# Substitutions in a minibinder against a HigA antitoxin

The target is an addiction module antidote protein of the HigA family from Yersiniaceae, possibly a single domain of the full protein.

Target sequence: MSVQHPGEVIQAAVEASGLTLRQVGEKVGISHATLSRLINKKAQLTAEAAVKLGGFCNETPLALLSIQNRYDLAQIMGDDAQI

The binding site is largely helical. It offers nonpolar side chains, including Ala47, Val51, Pro61, Leu62, Leu65, Leu73, Ile76 and Met77, interspersed with the polar Thr60, Ser66 and Asn69 and the charged Arg70 and Asp72. The binder, an 84-residue miniprotein, meets this surface mainly with its second and third helices.

Starting binder sequence: SGDAGRSPAEIAALRKELRKIQKELDKLRDPMPKEGPEEIEFLSDALRKSPKVSTLFLVKKFATNLKVVKVLVARKAAAKAAAN

The two are predicted to dock like this:
């Protein structure tokens, strides 16, 4: 029913690390504002972010991007079911 | 939705654009992780089942992202080599 967003994977990794979102951002080279938007499903995962986050999340960049694709496709398919 | 009910000509145009993307990706010189080609095939099938501009955009976005990932990984490797 609910489809995973890459922000959920990122949030789990942040929680497992014990680091603050700022500390994670400094570690991976992404602003904490961008990380916050990803975790809250307010931003699309970019290729650059996927490369920077892959190691931290223990995922390949392509795996993270595939999660985003499945989320986006689910939204498109939901539109097909609407009138 | 605004994407629903596209004419046969528009559907054919969307499929033509998909073939162009697939052909461009086939020309990549370096091996691709098989996750890349598998995801392209998954999204291509989705376009066949839901022939919309929005679905084509998703295919194009991923194809672009795949190329960008390859470039960024290569740049990191080149930068490390140059620092030696």
């Amino acid at each position: 029913m609910s489809v995973q967003h890459p922000g959920e994977v990122i949030q789990a990794a942040v929680e497992a690390s014990g680091l603050t979102l700022r500390q994670v951002g400094e570690k991976v080279g992404i602003s904490h504002a961008t990380l916050s938007r990803l975790i809250n499903k307010k931003a699309q995962l970019t290729a650059e972010a996927a490369v920077k986050l892959g190691g931290f999340c223990n995922e390949t960049p392509l795996a993270l991007l595939s999660i985003q694709n499945r989320y986006d496709l689910a939204q498109i398919m939901g539109d097909d079911a609407q009138i | 939705s605004g994407d629903a009910g596209r004419s046969p000509a528009e559907i054919a145009a969307l499929r033509k654009e998909l073939r162009k993307i697939q052909k461009e990706l086939d020309k990549l010189r370096d091996p691709m992780p098989k996750e890349g080609p598998e995801e392209i095939e998954f999204l291509s099938d989705a376009l066949r089942k839901s022939p919309k501009v929005s679905t084509l955009f998703l295919v194009k976005k991923f194809a672009t992202n795949l190329k960008v990932v390859k470039v960024l990984v290569a740049r990191k490797a080149a930068a490390k080599a140059a620092a030696n």

Every structure and every change in binding described here is computed by a predictive model, not measured. Each trial is compared with the reference, meaning the best design up to that point, which is at first the starting binder. Substitutions always refer to the binder.

## Trial 1: L56K

With L56K, predicted binding is weaker, and the substitution is dropped. Position 56, in the binder's third helix, has no steady contact with the target as either leucine or lysine. The pose nevertheless shifts: binder Phe57 comes against target Asp72, Leu73 and Ile76, while binder Pro33, Ser54 and Leu58 lose contacts with target Leu62, Ile76 and Asp72, respectively. The effect appears indirect, perhaps because a charge in place of leucine disturbs the binder's own packing.

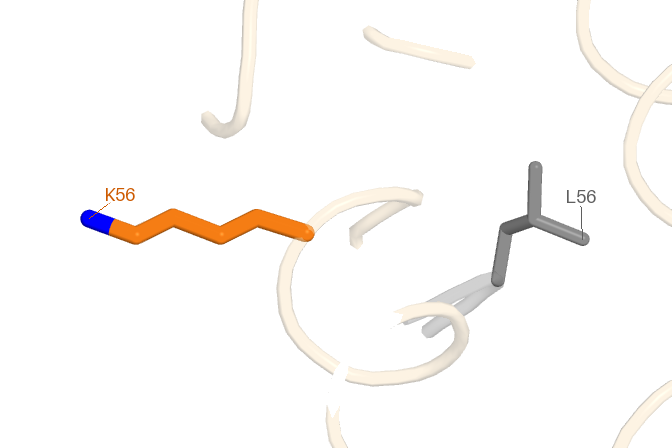
L56K, with the old binder laid onto the new pose and no target residue near enough to draw; in the close-ups, old side chains are gray, new ones orange and target residues blue. Only one of the repeated predictions is pictured each time, with dashes for its possible hydrogen bonds; a bond that most other predictions lack is treated as absent in the text.

## Trial 2: S1Y + L58M

S1Y + L58M also weakens predicted binding and is set aside. The binder's first residue stays clear of the target in both forms. In the third helix, Leu58 rests against target Asp72, Leu73 and Ile76, whereas the unbranched methionine trades Ile76 for Asn69. Binder Ala46 also loses target Leu73. Poorer nonpolar packing is a plausible cause, although the two substitutions are not tested separately.

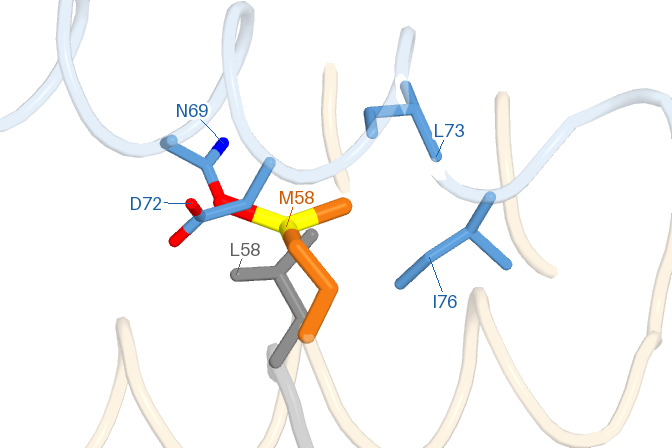
L58M beside target Asn69, Asp72, Leu73 and Ile76.

## Trial 3: F42L

Predicted binding is much weaker with F42L, so phenylalanine stays. Phe42, in the binder's second helix, lies against target Arg70 and Leu73, a pairing well suited to a broad aromatic ring. With the smaller leucine, the complex cannot be modelled with confidence. This arrangement of the binder may depend on the surface that the ring covers.

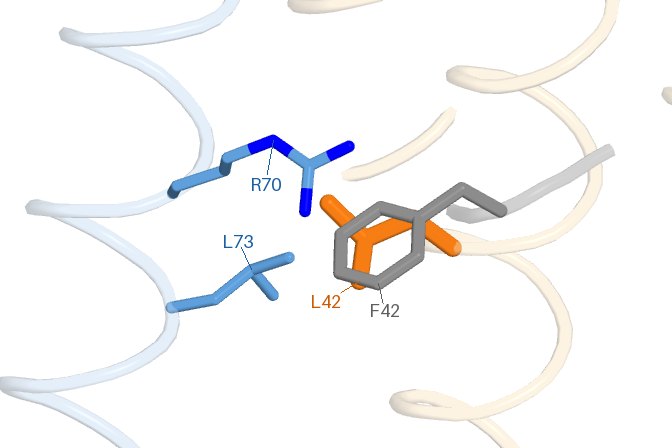
F42L with target Arg70 and Leu73.

## Trial 4: K61I + L72K

The pair K61I + L72K makes predicted binding much weaker and is discarded. Both positions lie in the binder's third helix. Lys61 forms a hydrogen bond with target Gln44 and a salt bridge with target Asp72, neither of which an isoleucine side chain can make. Binder Leu72 touches target Glu48 and Val51, so lysine there would bring a charge to a partly nonpolar contact. No reliable pose emerges, and either substitution could be responsible.

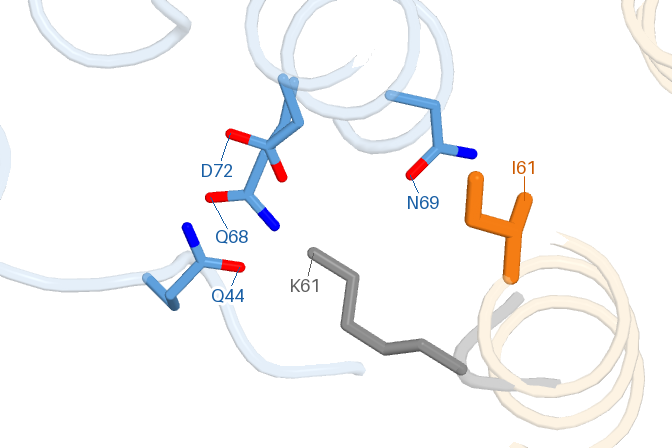
K61I with target Gln44, Gln68, Asn69 and Asp72.

## Trial 5: F42Y

F42Y leaves predicted binding about the same and is not adopted. Tyrosine preserves the ring and its contacts with target Arg70 and Leu73, and the added hydroxyl brings no evident benefit. Together with trial 3, this suggests that the ring is the useful feature in the starting pose.

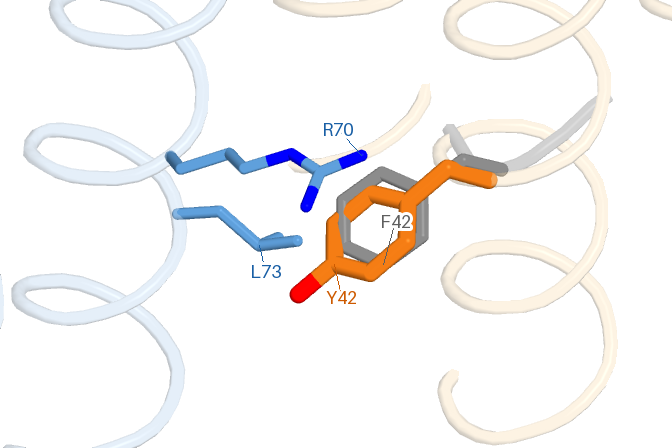
F42Y with target Arg70 and Leu73.

## Trial 6: L43V

With L43V, predicted binding is much weaker, and leucine is retained. Leu43, in the binder's second helix, contacts target Asn69; the valine variant yields no dependable model of the complex. Valine is shorter and branches close to the backbone, which suits a helix less well, so it may cost both reach and helix stability.

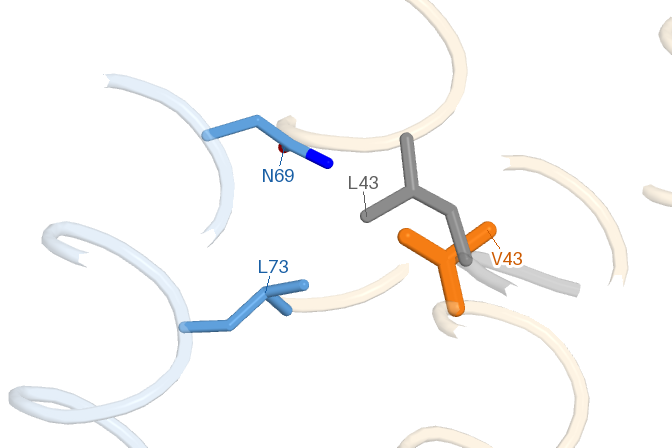
L43V near target Asn69 and Leu73.

## Trial 7: R48E + N65L

R48E + N65L gives stronger predicted binding and becomes the reference. Position 48, in the binder's second helix, makes no steady target contact with either charge. In the third helix, Asn65 touches target Ala47 and Leu65, and the new leucine keeps only the contact with target Leu65. Pairing two leucines is chemically favorable, but the gain cannot be assigned to either substitution alone.

The pose also shifts. Binder Glu35, Phe42 and Phe57 gain contacts with target Ala63, Asn69 and Asp72, respectively. Binder Glu35 gives up its hydrogen bond to target Thr60, while binder Leu43 and Ala46 part from target Asn69 and Leu73.

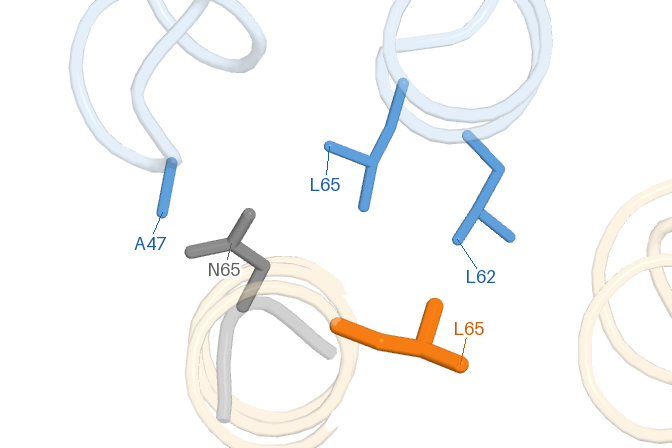
N65L among target Ala47, Leu62 and Leu65.

## Trial 8: F42L

On the new reference, F42L leaves predicted binding essentially unchanged and is not kept. Leucine holds target Arg70 and Leu73 but lacks the ring's contact with Asn69. Binder Glu39 loses its salt bridge to target Arg70, while binder Phe57 gains target Leu73. The contrast with trial 3 suggests that the shifted interface depends less on the ring: a substitution's effect can vary with its background.

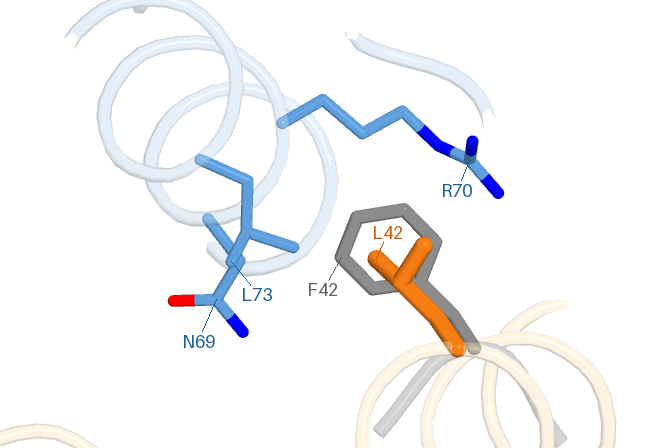
F42L with target Asn69, Arg70 and Leu73.

## Trial 9: F42Y

This time F42Y makes predicted binding weaker, so Phe42 remains. Like leucine, tyrosine touches target Arg70 and Leu73 but not Asn69, and binder Phe57 again gains target Leu73. Since leucine loses Asn69 without penalty, these contacts do not explain the decline. The hydroxyl may simply be harder to accommodate in this pose.

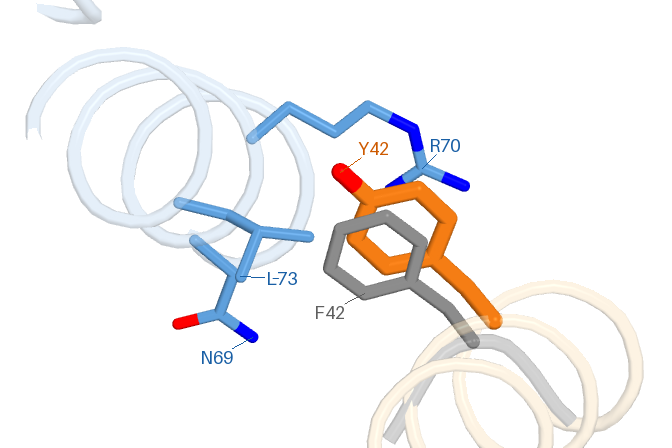
F42Y with target Asn69, Arg70 and Leu73.

## Trial 10: K61E

Predicted binding is much weaker with K61E, which is rejected. In the reference, binder Lys61 hydrogen-bonds to target Asn69 and forms a salt bridge with target Asp72. Glutamate bonds to target Ser66 instead, in a shifted pose. Binder Phe57 and Lys60 find new contacts, but binder Pro33 loses target Leu62, and binder Glu39 loses its contact with target Ser66 and its hydrogen bond to Asn69. Repulsion from Asp72 is a likely cause. Trial 4 also removes this positive charge, though alongside another change.

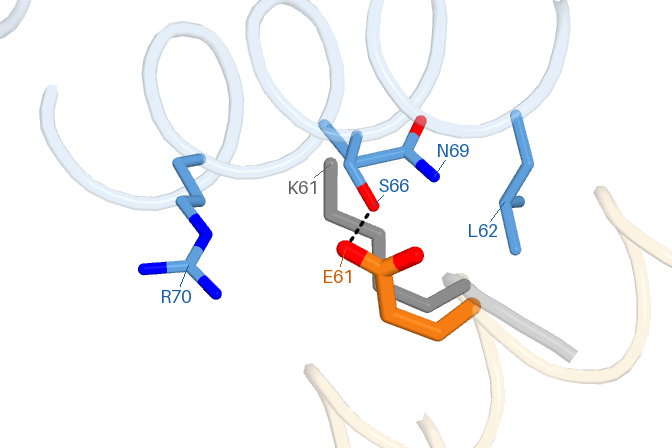
K61E, with the old binder laid onto the new pose, and target Leu62, Ser66, Asn69 and Arg70.

## Trial 11: V53D

V53D makes little difference to predicted binding and is not carried forward. Val53, in the loop before the binder's third helix, touches target Leu73, whereas aspartate has no steady partner. Binder Ala46 and Phe57 take up contact with Leu73, which may compensate, although binder Glu35 loses target Ala63 and binder Glu39 and Phe42 lose packing against target Asn69.

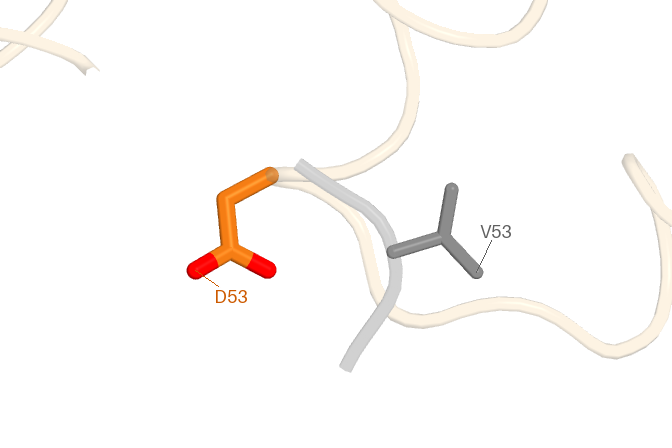
V53D, with the old binder laid onto the new pose and no target residue within drawing range.

## Trial 12: T55V

T55V strengthens predicted binding, and this design becomes the reference. Neither residue at this position, early in the binder's third helix, steadily touches the target. Binder Phe57 gains target Leu73, while binder Phe42 loses target Asn69 and binder Arg75 loses a hydrogen bond to the backbone of target Val51. These exchanges do not clearly account for the gain. Replacing a hydroxyl with a methyl group may improve packing within the binder.

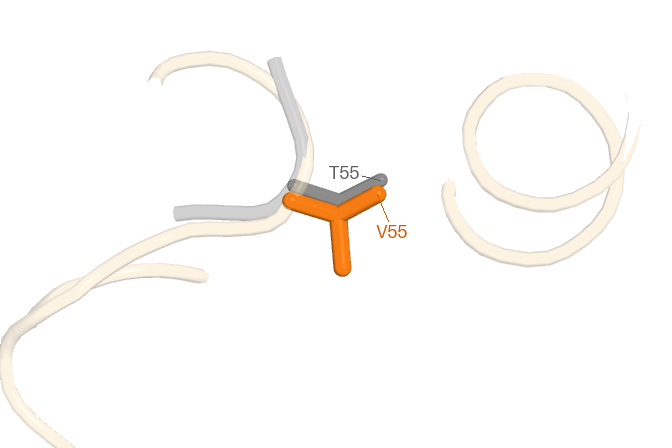
T55V, with no target residue close enough to show.

## Trial 13: P37I

With P37I, predicted binding is stronger, and the substitution joins the reference. Position 37, near the start of the binder's second helix, makes no steady target contact before or after. Nearby, however, binder Glu35 now lies against target Thr60 and regains its hydrogen bond to it. Removing proline's backbone constraint may let this segment settle closer to the target.

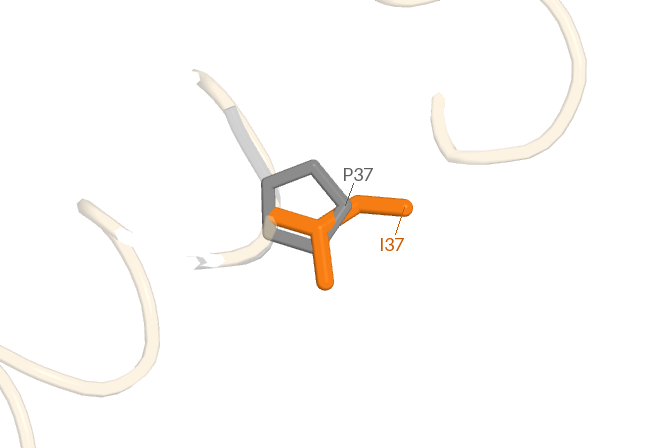
P37I, with no target residue near enough to appear.

## Trial 14: K67I

K67I weakens predicted binding and is dropped. At this position in the binder's third helix, both lysine and isoleucine touch target Ala47, so the contacts offer no explanation. Lysine may fit better because its flexible chain can rest on alanine while its charge stays in water.

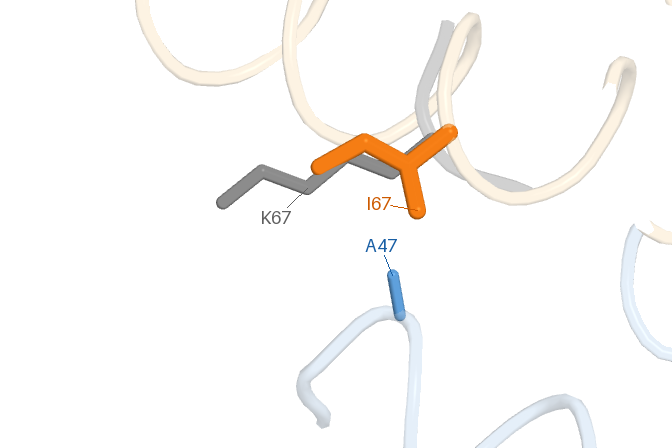
K67I beside target Ala47.

## Trial 15: V71T

Predicted binding is about the same with V71T, and valine stays. Threonine has a similar shape and preserves this third-helix contact with target Val51, although binder Val68 loses target Pro61. The position appears to tolerate some polarity when size is conserved.

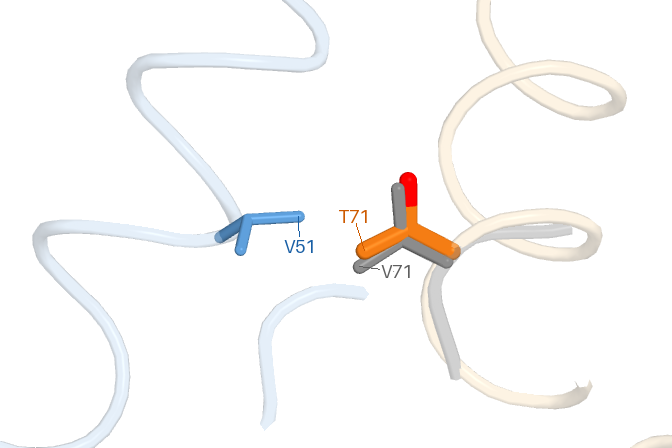
V71T beside target Val51.

## Trial 16: K27D + L47G

K27D + L47G makes predicted binding much weaker and is discarded. Neither Lys27, in the binder's first helix, nor Leu47, in its second, steadily contacts the target, yet the variant cannot be placed with confidence. Glycine removes a nonpolar side chain and tends to destabilize helices, while aspartate reverses a charge and also suits helices poorly. Either or both could undermine the fold.

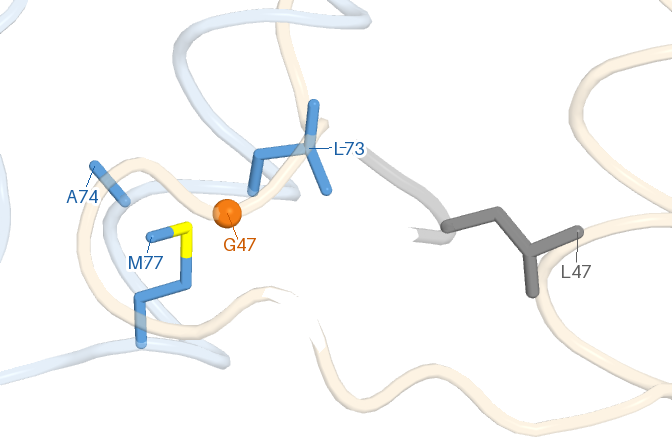
L47G, with the variant laid onto the earlier design's pose, near target Leu73, Ala74 and Met77.

## Trial 17: E39D

E39D gives weaker predicted binding, so glutamate is kept. Glu39, in the binder's second helix, hydrogen-bonds to target Ser66 and Asn69 and forms a salt bridge with Arg70. Aspartate retains the hydrogen bonds but loses the bridge, probably because it is a methylene group shorter. Binder Glu35 also loses packing against target Thr60, while binder Val53 gains target Leu73. Trial 8 loses the same bridge without penalty, so it may be only part of the explanation.

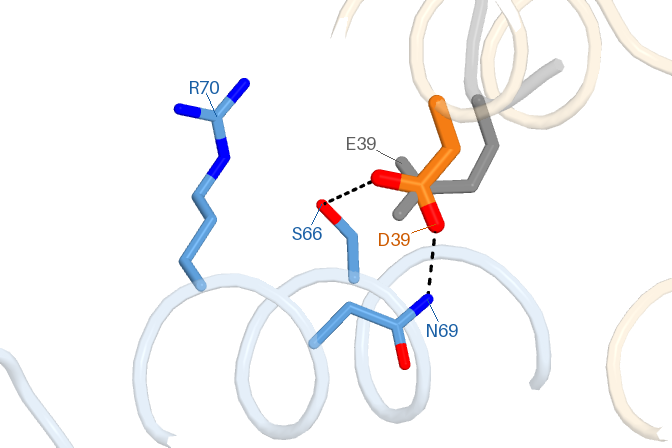
E39D with target Ser66, Asn69 and Arg70.

## What this target wants from a binder

The best design is the one from trial 13, carrying P37I + R48E + T55V + N65L. Its interface is modelled with confidence, and its predicted binding is much stronger than that of the starting binder.

Final binder sequence: SGDAGRSPAEIAALRKELRKIQKELDKLRDPMPKEGIEEIEFLSDALEKSPKVSVLFLVKKFATLLKVVKVLVARKAAAKAAAN

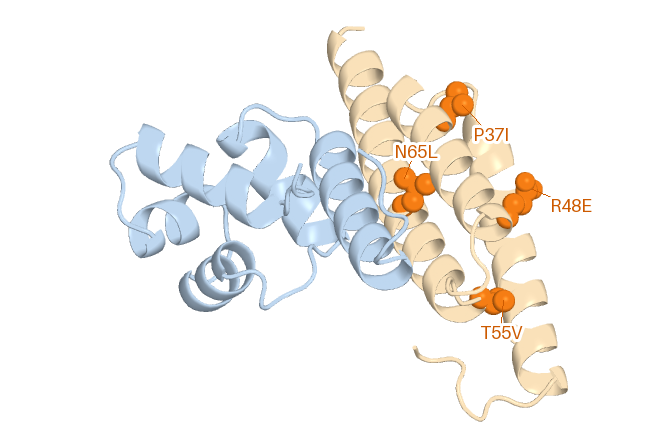
The final complex, with the target pale blue, the binder pale orange and side chains that differ from the start as orange spheres.

The predictions favor charged binder side chains matched to the target's polar residues: lysine at 61 for Asp72 and Asn69, and glutamate at 39 to reach Ser66, Asn69 and Arg70. Binder Glu35 adds a hydrogen bond to target Thr60.

Around these, the favored design uses mostly nonpolar packing. Binder Phe42 covers target Arg70 and Leu73, and is the only residue tried there that holds up in both backgrounds. Binder Leu43 meets target Asn69, and binder Phe57 spans target Asp72, Leu73 and Ile76. Further along the third helix, binder Leu65, Val68, Val71 and Leu72 together cover target Ala47, Val51, Pro61, Leu62 and Leu65.

The predictions argue against a negative charge at binder position 61, shorter side chains at 39 or 43, lysine at 56 and isoleucine at 67. They also favor attention to residues outside the contact surface: Val55 and Ile37 each strengthen predicted binding without steadily touching the target.